The target is small ribosomal subunit protein bS20 from unclassified Candidatus Dependentiae.

Target sequence: MANTKSAKKNIRKSEQRRLVNASRRTAVKTSIKKVNVALEAGATKEVAEQLLRTVSAELGRAKSKGTIHRNAAARRMSRLAKKVAGAYATK

Starting nanobody, numbered sequentially along the chain: QVQLVESGGGLVQAGGSLRLSCAASGRTSSLANVGWFRQAPGKEREFVAAIIPLIDSPYYADSVKGRFTISRDNAKNTVYLQMNSLKPEDTAVYYCAAQSKTGRVIEEELYDYWGQGTQVTVSS

Backbone model:
Amino acid sequence: MANTKSAKKNIRKSEQRRLVNASRRTAVKTSIKKVNVALEAGATKEVAEQLLRTVSAELGRAKSKGTIHRNAAARRMSRLAKKVAGAYATK
Amino acid sequence: QVQLVESGGGLVQAGGSLRLSCAASGRTSSLANVGWFRQAPGKEREFVAAIIPLIDSPYYADSVKGRFTISRDNAKNTVYLQMNSLKPEDTAVYYCAAQSKTGRVIEEELYDYWGQGTQVTVSS
């Protein structure tokens, strides 16, 4: 008879990993939403830049934990950083 | 579908303090932002302060920075404006207002709901 205890342990580890990855993806989405809300509301440049640093940290964690591919993380960060820079560019 | 009611206005001597309250009722979950405006006699209504939801970042007009503090009690659906070091030029009717969609907080045309106003009079 196969080792049922070992199989059940592996299932619980897999489920735990799935939940952590979902939470990490949500944290990334939330941090990006905060930047967009700040821009829409007319927040100061300093507030928007602090929020952008939070996005960078969340994307970095998601990348290092395998939740998002490094190229996808780089694209998201680049697009968002360009958006923030454009919102506060002097004319 | 949303009602805003201001309270806490009154007469105060220069250098004094008042705390205004804005109680929201109805479909308050639909609100993106609540802020304060004021209108002095013979002047256009002007932005005073707002809290940007989600990020909880207060934003103030330059004329009130350092003297006024905006805060929120989500359990009571109430936004407060603590006004310290009051000056005669702060005399105005103070309105709370709410946006149903995120937009620039200083743009009064972007506010969908308005309270009736509360009078603040600062005597010298």

All structures and binding changes described here were predicted by computation rather than observed in experiments.

## Mutant 1: Y59T and G103D

Predicted affinity after Y59T and G103D was reduced. Binder Tyr59, in CDR2, had rested against target Thr44, while Gly103, in CDR3, had grazed target Glu40 and Ala41. The mutant had no reliable bound structure. An aspartate near Glu40 may have been repelled, but the two edits could not be separated.

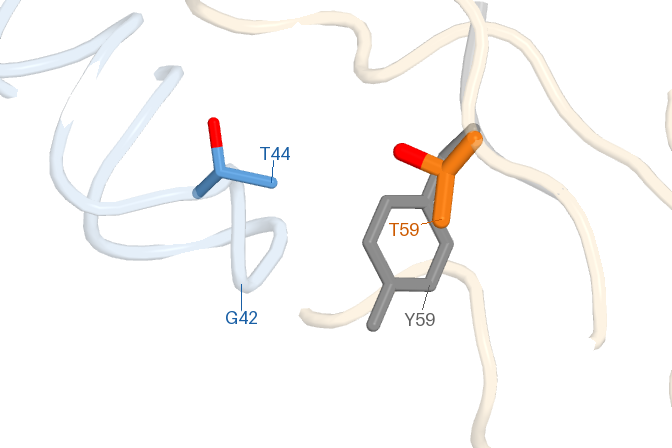
Y59T overlaid on the earlier pose near target Gly42 and Thr44, with the old side chain gray, the new one orange and target residues blue. The close-ups each come from a single predicted structure, whose polar contacts are dashed; the text goes by what most predictions agree on, which may be fewer bonds.

## Mutant 2: S57A and G103S

Once S57A and G103S were introduced, the nanobody became a tighter predicted binder. Both positions kept their faint contacts, 57 with target Val47 and 103 with target Glu40 and Ala41, and binder Tyr59 gained target Ala43. Alanine may have suited the nonpolar valine, or serine may have steadied CDR3. Both edits entered the running best.

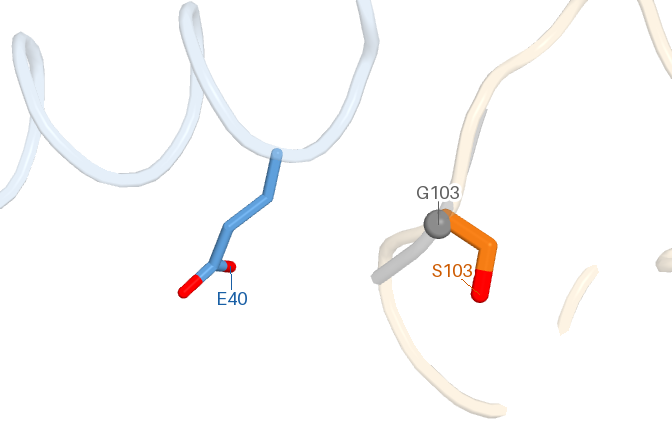
G103S beside target Glu40.

## Mutant 3: I52Q

The I52Q mutant was predicted to perform far worse than the running best. Ile52, in CDR2, had sat against target Ala41, and with glutamine no dependable complex emerged. An alanine methyl group offers an amide no hydrogen-bonding partner, so this site probably needed a nonpolar side chain.

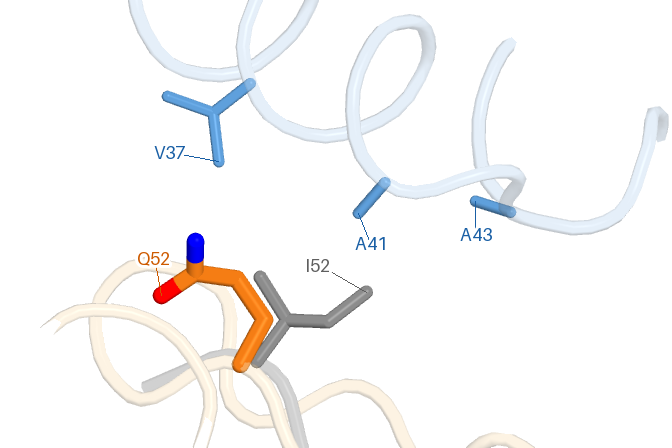
I52Q with target Val37, Ala41 and Ala43.

## Mutant 4: L54F and E107R

Together, L54F and E107R sharply reduced modelled affinity. Leu54, in CDR2, had lain against target Lys33, Lys34 and Val37, whereas Glu107, in CDR3, had no persistent target contact. The mutant could not be placed with confidence. Either the larger ring or the charge reversal, facing a lysine-rich target, might have been responsible.

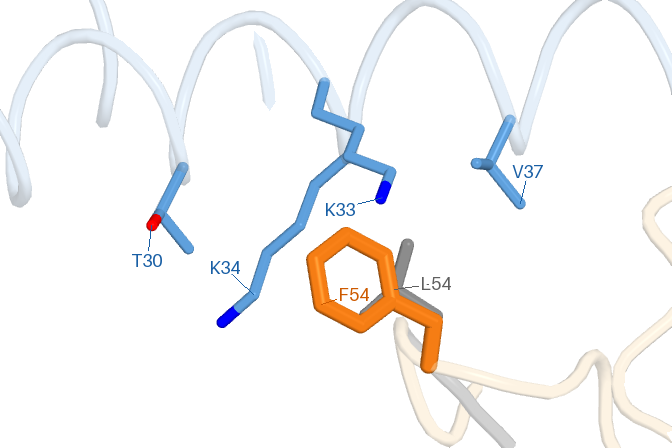
L54F with target Thr30, Lys33, Lys34 and Val37.

## Mutant 5: P58T, Y59V and I106T

With P58T, Y59V and I106T, predicted binding was far better, and all three were carried forward. Binder positions 58 and 106 had no steady hold on the target before or after. Val59 only brushed target Gly42 and Ala43, where tyrosine had leaned on Ala43 and Thr44, but binder Ile55 gained target Val37. CDR2 may have settled more snugly against the helix, though no single edit could be credited.

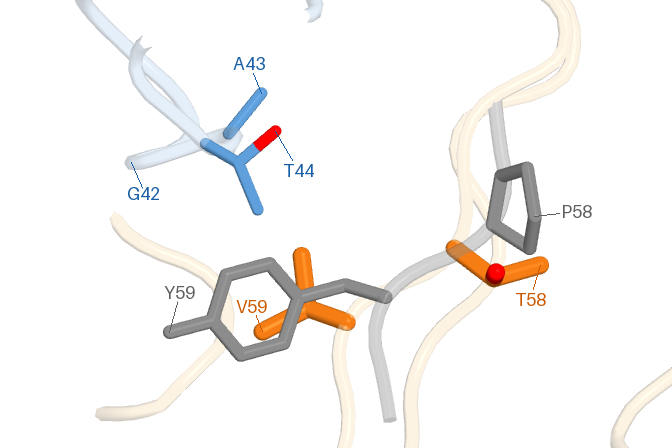
Y59V and P58T near target Gly42, Ala43 and Thr44.

## Mutant 6: I52V, R104N and V105L

Computed affinity after I52V, R104N and V105L was greatly reduced. Binder Ile52 had pressed on target Ala41, but the shorter valine only skimmed Val37 and Ala41. In CDR3, positions 104 and 105 lost their backbone hydrogen bonds to target Glu40 and Ala41, although Leu105 still met Ala41. Binder Thr102 gained target Val37, which apparently did not offset the looser packing and lost bonds.

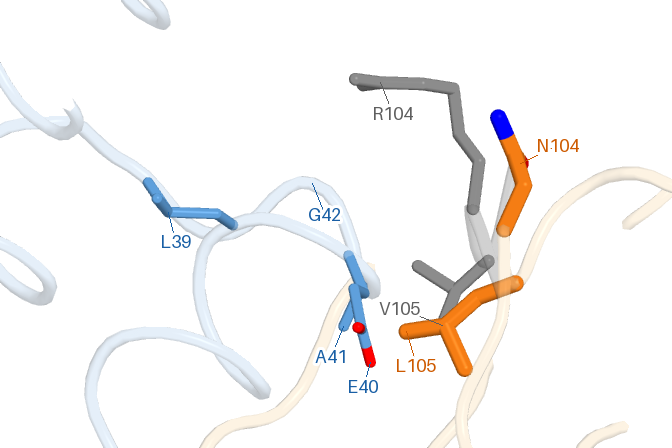
R104N and V105L along target Leu39, Glu40, Ala41 and Gly42.

## Mutant 7: L54I and I55R

Once L54I and I55R were introduced, the nanobody became a much weaker predicted binder, with no credible placement. Binder Leu54 had touched target Lys33 and Val37, and Ile55 had nestled among target Lys34, Val37, Ala38 and Leu51. Arginine would bring a positive charge into that largely nonpolar patch beside a lysine, a likely problem, though the altered branching at 54 may also have mattered.

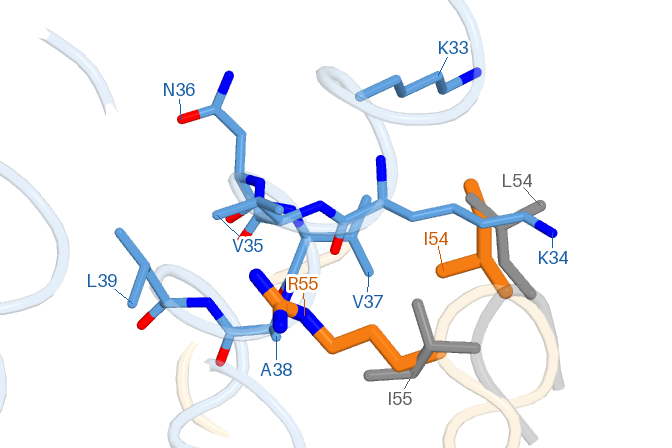
I55R and L54I overlaid on the earlier pose, along target Lys33 through Leu39.

## Mutant 8: T58P, V59Y and S103G

The mutant carrying T58P, V59Y and S103G was predicted to perform worse than the running best. All three edits restored starting residues. Binder Tyr59 regained target Thr44, and contacts at 58 and 103 were unchanged, but Ile55 lost target Val37. That contact had now come and gone with the edits at 58 and 59, suggesting that they influenced how Ile55 was seated.

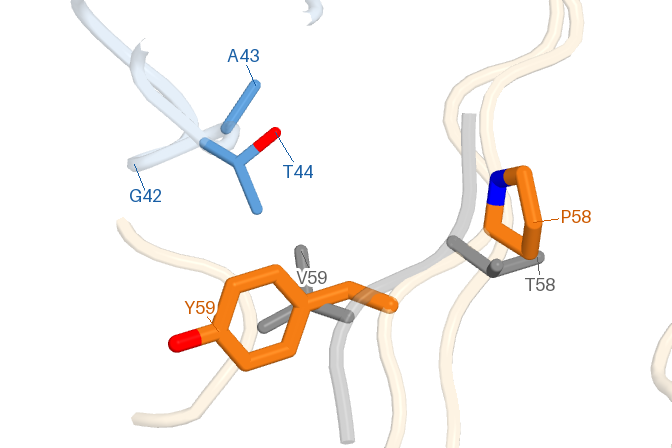
V59Y and T58P near target Gly42, Ala43 and Thr44.

## Mutant 9: I52R, S103Q and R104T

In the model, I52R, S103Q and R104T were strongly affinity-reducing as a set, and left the binding geometry uncertain. They replaced the binder's isoleucine on target Ala41, its small serine near Glu40 and the arginine whose backbone bonded to Glu40. A charged residue at 52 plausibly repeated the difficulty seen with glutamine.

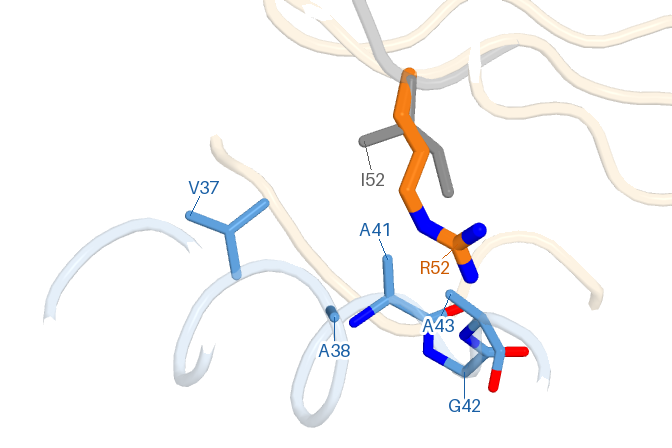
I52R overlaid on the earlier pose, with target Val37, Ala38, Ala41, Gly42 and Ala43.

## Mutant 10: I55Y and S103H

With I55Y and S103H, predicted binding was far worse. Binder Ile55 had fitted against target Val37, Ala38 and their neighbors, and Ser103 had lightly met target Glu40 and Ala41. No trustworthy complex was found. Both edits introduced rings, which may have crowded these sites.

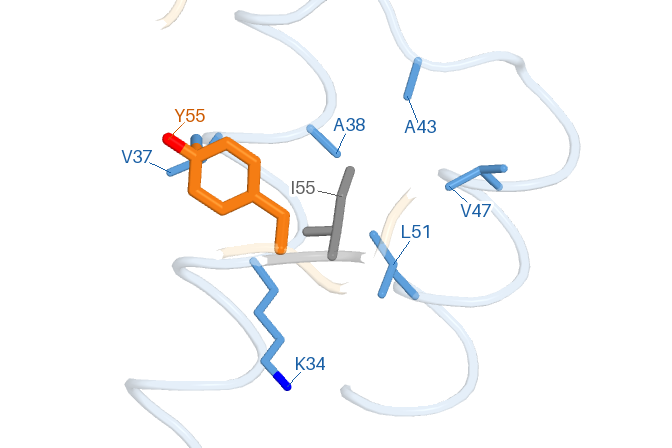
I55Y with target Lys34, Val37, Ala38, Ala43, Val47 and Leu51.

## Mutant 11: I55V and V105E

Predicted affinity after I55V and V105E fell steeply, and the model found no convincing arrangement. Valine at 55 may have been too short to span target Lys34, Val37, Ala38 and Leu51. Binder Val105 had both covered target Ala41 and bonded to its backbone, so glutamate there would put a charge against a methyl group and near target Glu40. Either edit could have been costly.

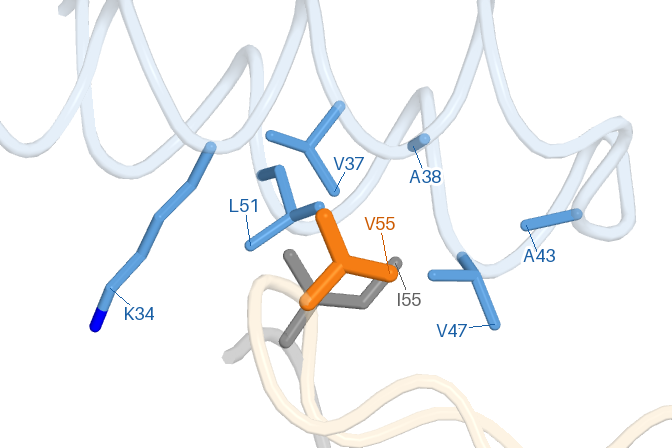
I55V overlaid on the earlier pose, with target Lys34, Val37, Ala38, Ala43, Val47 and Leu51.

## Mutant 12: L54F

Once L54F was introduced alone, the nanobody became a tighter predicted binder, and the edit was kept. Leucine had reached target Lys33 and Val37, and phenylalanine added Lys34. A broad ring can lie along the hydrocarbon stems of lysines, which probably helped. This cast suspicion on E107R in mutant 4, although the rest of the binder had also changed since then.

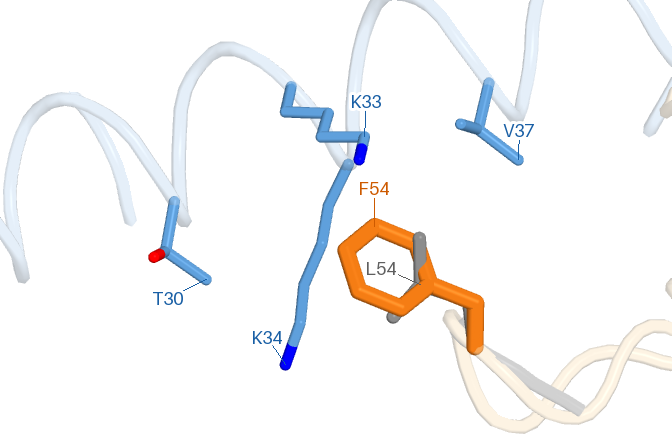
L54F with target Thr30, Lys33, Lys34 and Val37.

## Mutant 13: V105L

The V105L mutant was predicted to perform on par with the running best, and was not adopted. Leucine preserved both the backbone hydrogen bond and the nonpolar contact with target Ala41, while binder Thr102 picked up target Val37. This tolerance suggested that the loss in mutant 6 owed more to I52V or R104N.

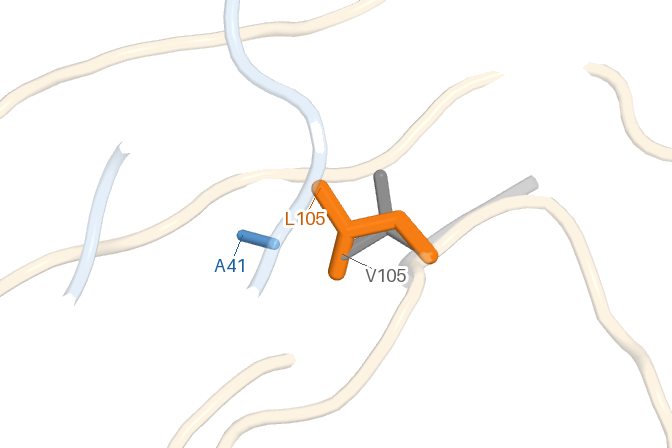
V105L beside target Ala41.

## Mutant 14: S103I and R104N

Combined, S103I and R104N caused a large drop in modelled affinity. Binder Ile103 stayed in slight contact with target Glu40 and Ala41, Asn104 kept the backbone bond to Glu40, and Thr102 traded Glu40 for Val37. Such modest shifts did not explain the size of the loss. Arginine's charge may have been useful near Glu40, or isoleucine may have strained the loop.

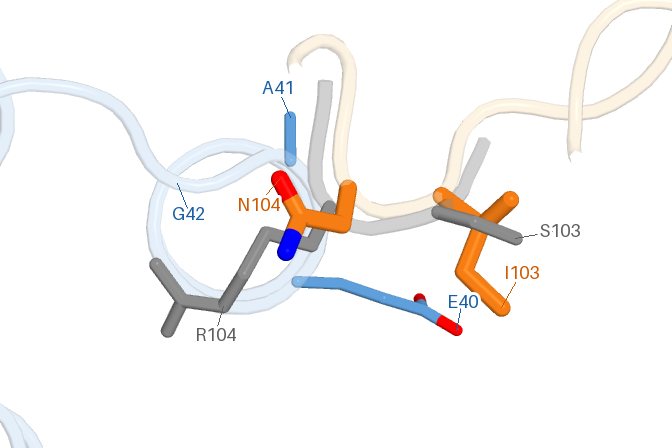
R104N and S103I near target Glu40, Ala41 and Gly42.

## Mutant 15: I52F, V59S and R104F

With I52F, V59S and R104F, predicted binding was far worse, and the complex was poorly defined. Binder Ile52 had contacted target Ala41, Val59 had lain at the fringe near target Gly42 and Ala43, and Arg104 had bonded to the Glu40 backbone. Two new rings around the end of the target helix may have been too bulky.

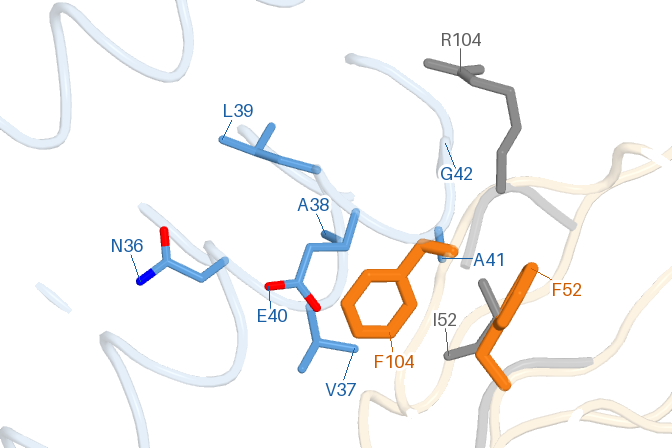
R104F and I52F overlaid on the earlier pose, along target Asn36 through Gly42.

## Mutant 16: I52F, F54K and V105I

Computed affinity after I52F, F54K and V105I was much reduced, with no secure binding mode. Binder Ile52 and Val105 had both met target Ala41, and Phe54 had covered target Lys33, Lys34 and Val37. Lysine at 54 would face two like charges, and a ring at 52 was again a suspect. The effect of the milder V105I remained unknown.

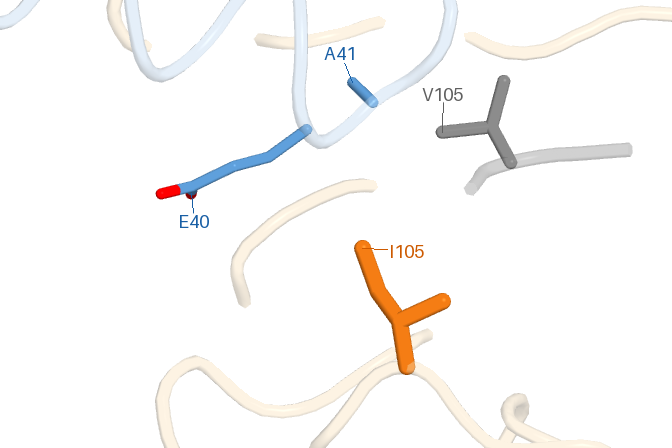
V105I overlaid on the earlier pose, beside target Glu40 and Ala41.

## Mutant 17: I55G, A57V and R104E

Once I55G, A57V and R104E were introduced, the nanobody became a far weaker predicted binder that could not be reliably positioned. Glycine removed the side chain that had filled the patch around target Ala38 and Leu51. Valine added bulk where binder Ala57 by now sat against target Val47, and Glu104 placed an acid near target Glu40. Any of these could have contributed.

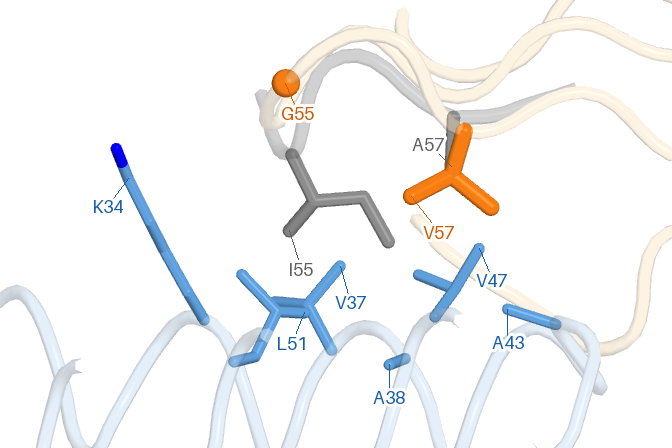
I55G and A57V overlaid on the earlier pose, with target Lys34, Val37, Ala38, Ala43, Val47 and Leu51.

## What the target wants

The best design was mutant 12, which carried L54F, S57A, P58T, Y59V, G103S and I106T. It had a confidently modelled interface and was predicted to bind far better than the starting nanobody.

Final sequence: QVQLVESGGGLVQAGGSLRLSCAASGRTSSLANVGWFRQAPGKEREFVAAIIPFIDATVYADSVKGRFTISRDNAKNTVYLQMNSLKPEDTAVYYCAAQSKTSRVTEEELYDYWGQGTQVTVSS

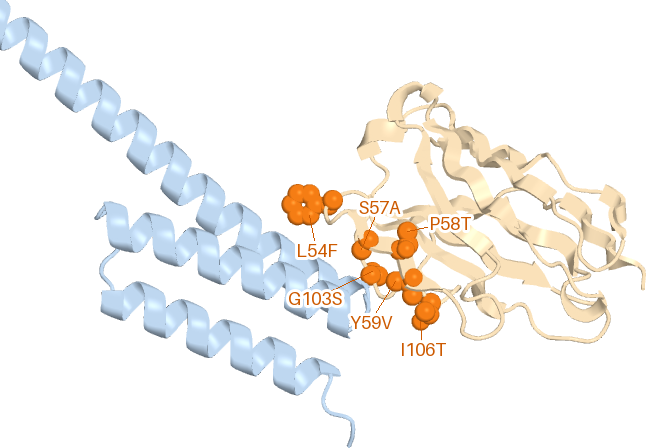
The final complex, with the target pale blue, the binder pale orange and side chains that differ from the start as orange spheres.

In CDR2, the predictions favored nonpolar side chains of well-matched size: Ile52 on target Ala41, Phe54 across target Lys33, Lys34 and Val37, Ile55 among target Lys34, Val37, Ala38 and Leu51, and a small Ala57 against target Val47. Thr58 and Val59, introduced along with Thr106, were favored as a group despite making little direct contact.

In CDR3, they favored Thr102 against target Glu40 and Ala41, a small serine at 103, and backbone hydrogen bonds from Arg104 to Glu40 and from position 105 to Ala41. Valine and leucine served about equally at 105.

The predictions argued against polar or charged residues at 52, positive charge at 54 or 55, acids or added bulk near target Glu40, and any of the tested replacements for Ile52, Ile55 or Arg104. Among these warnings, only I52Q was tested alone, so the others remained inferences from combined edits.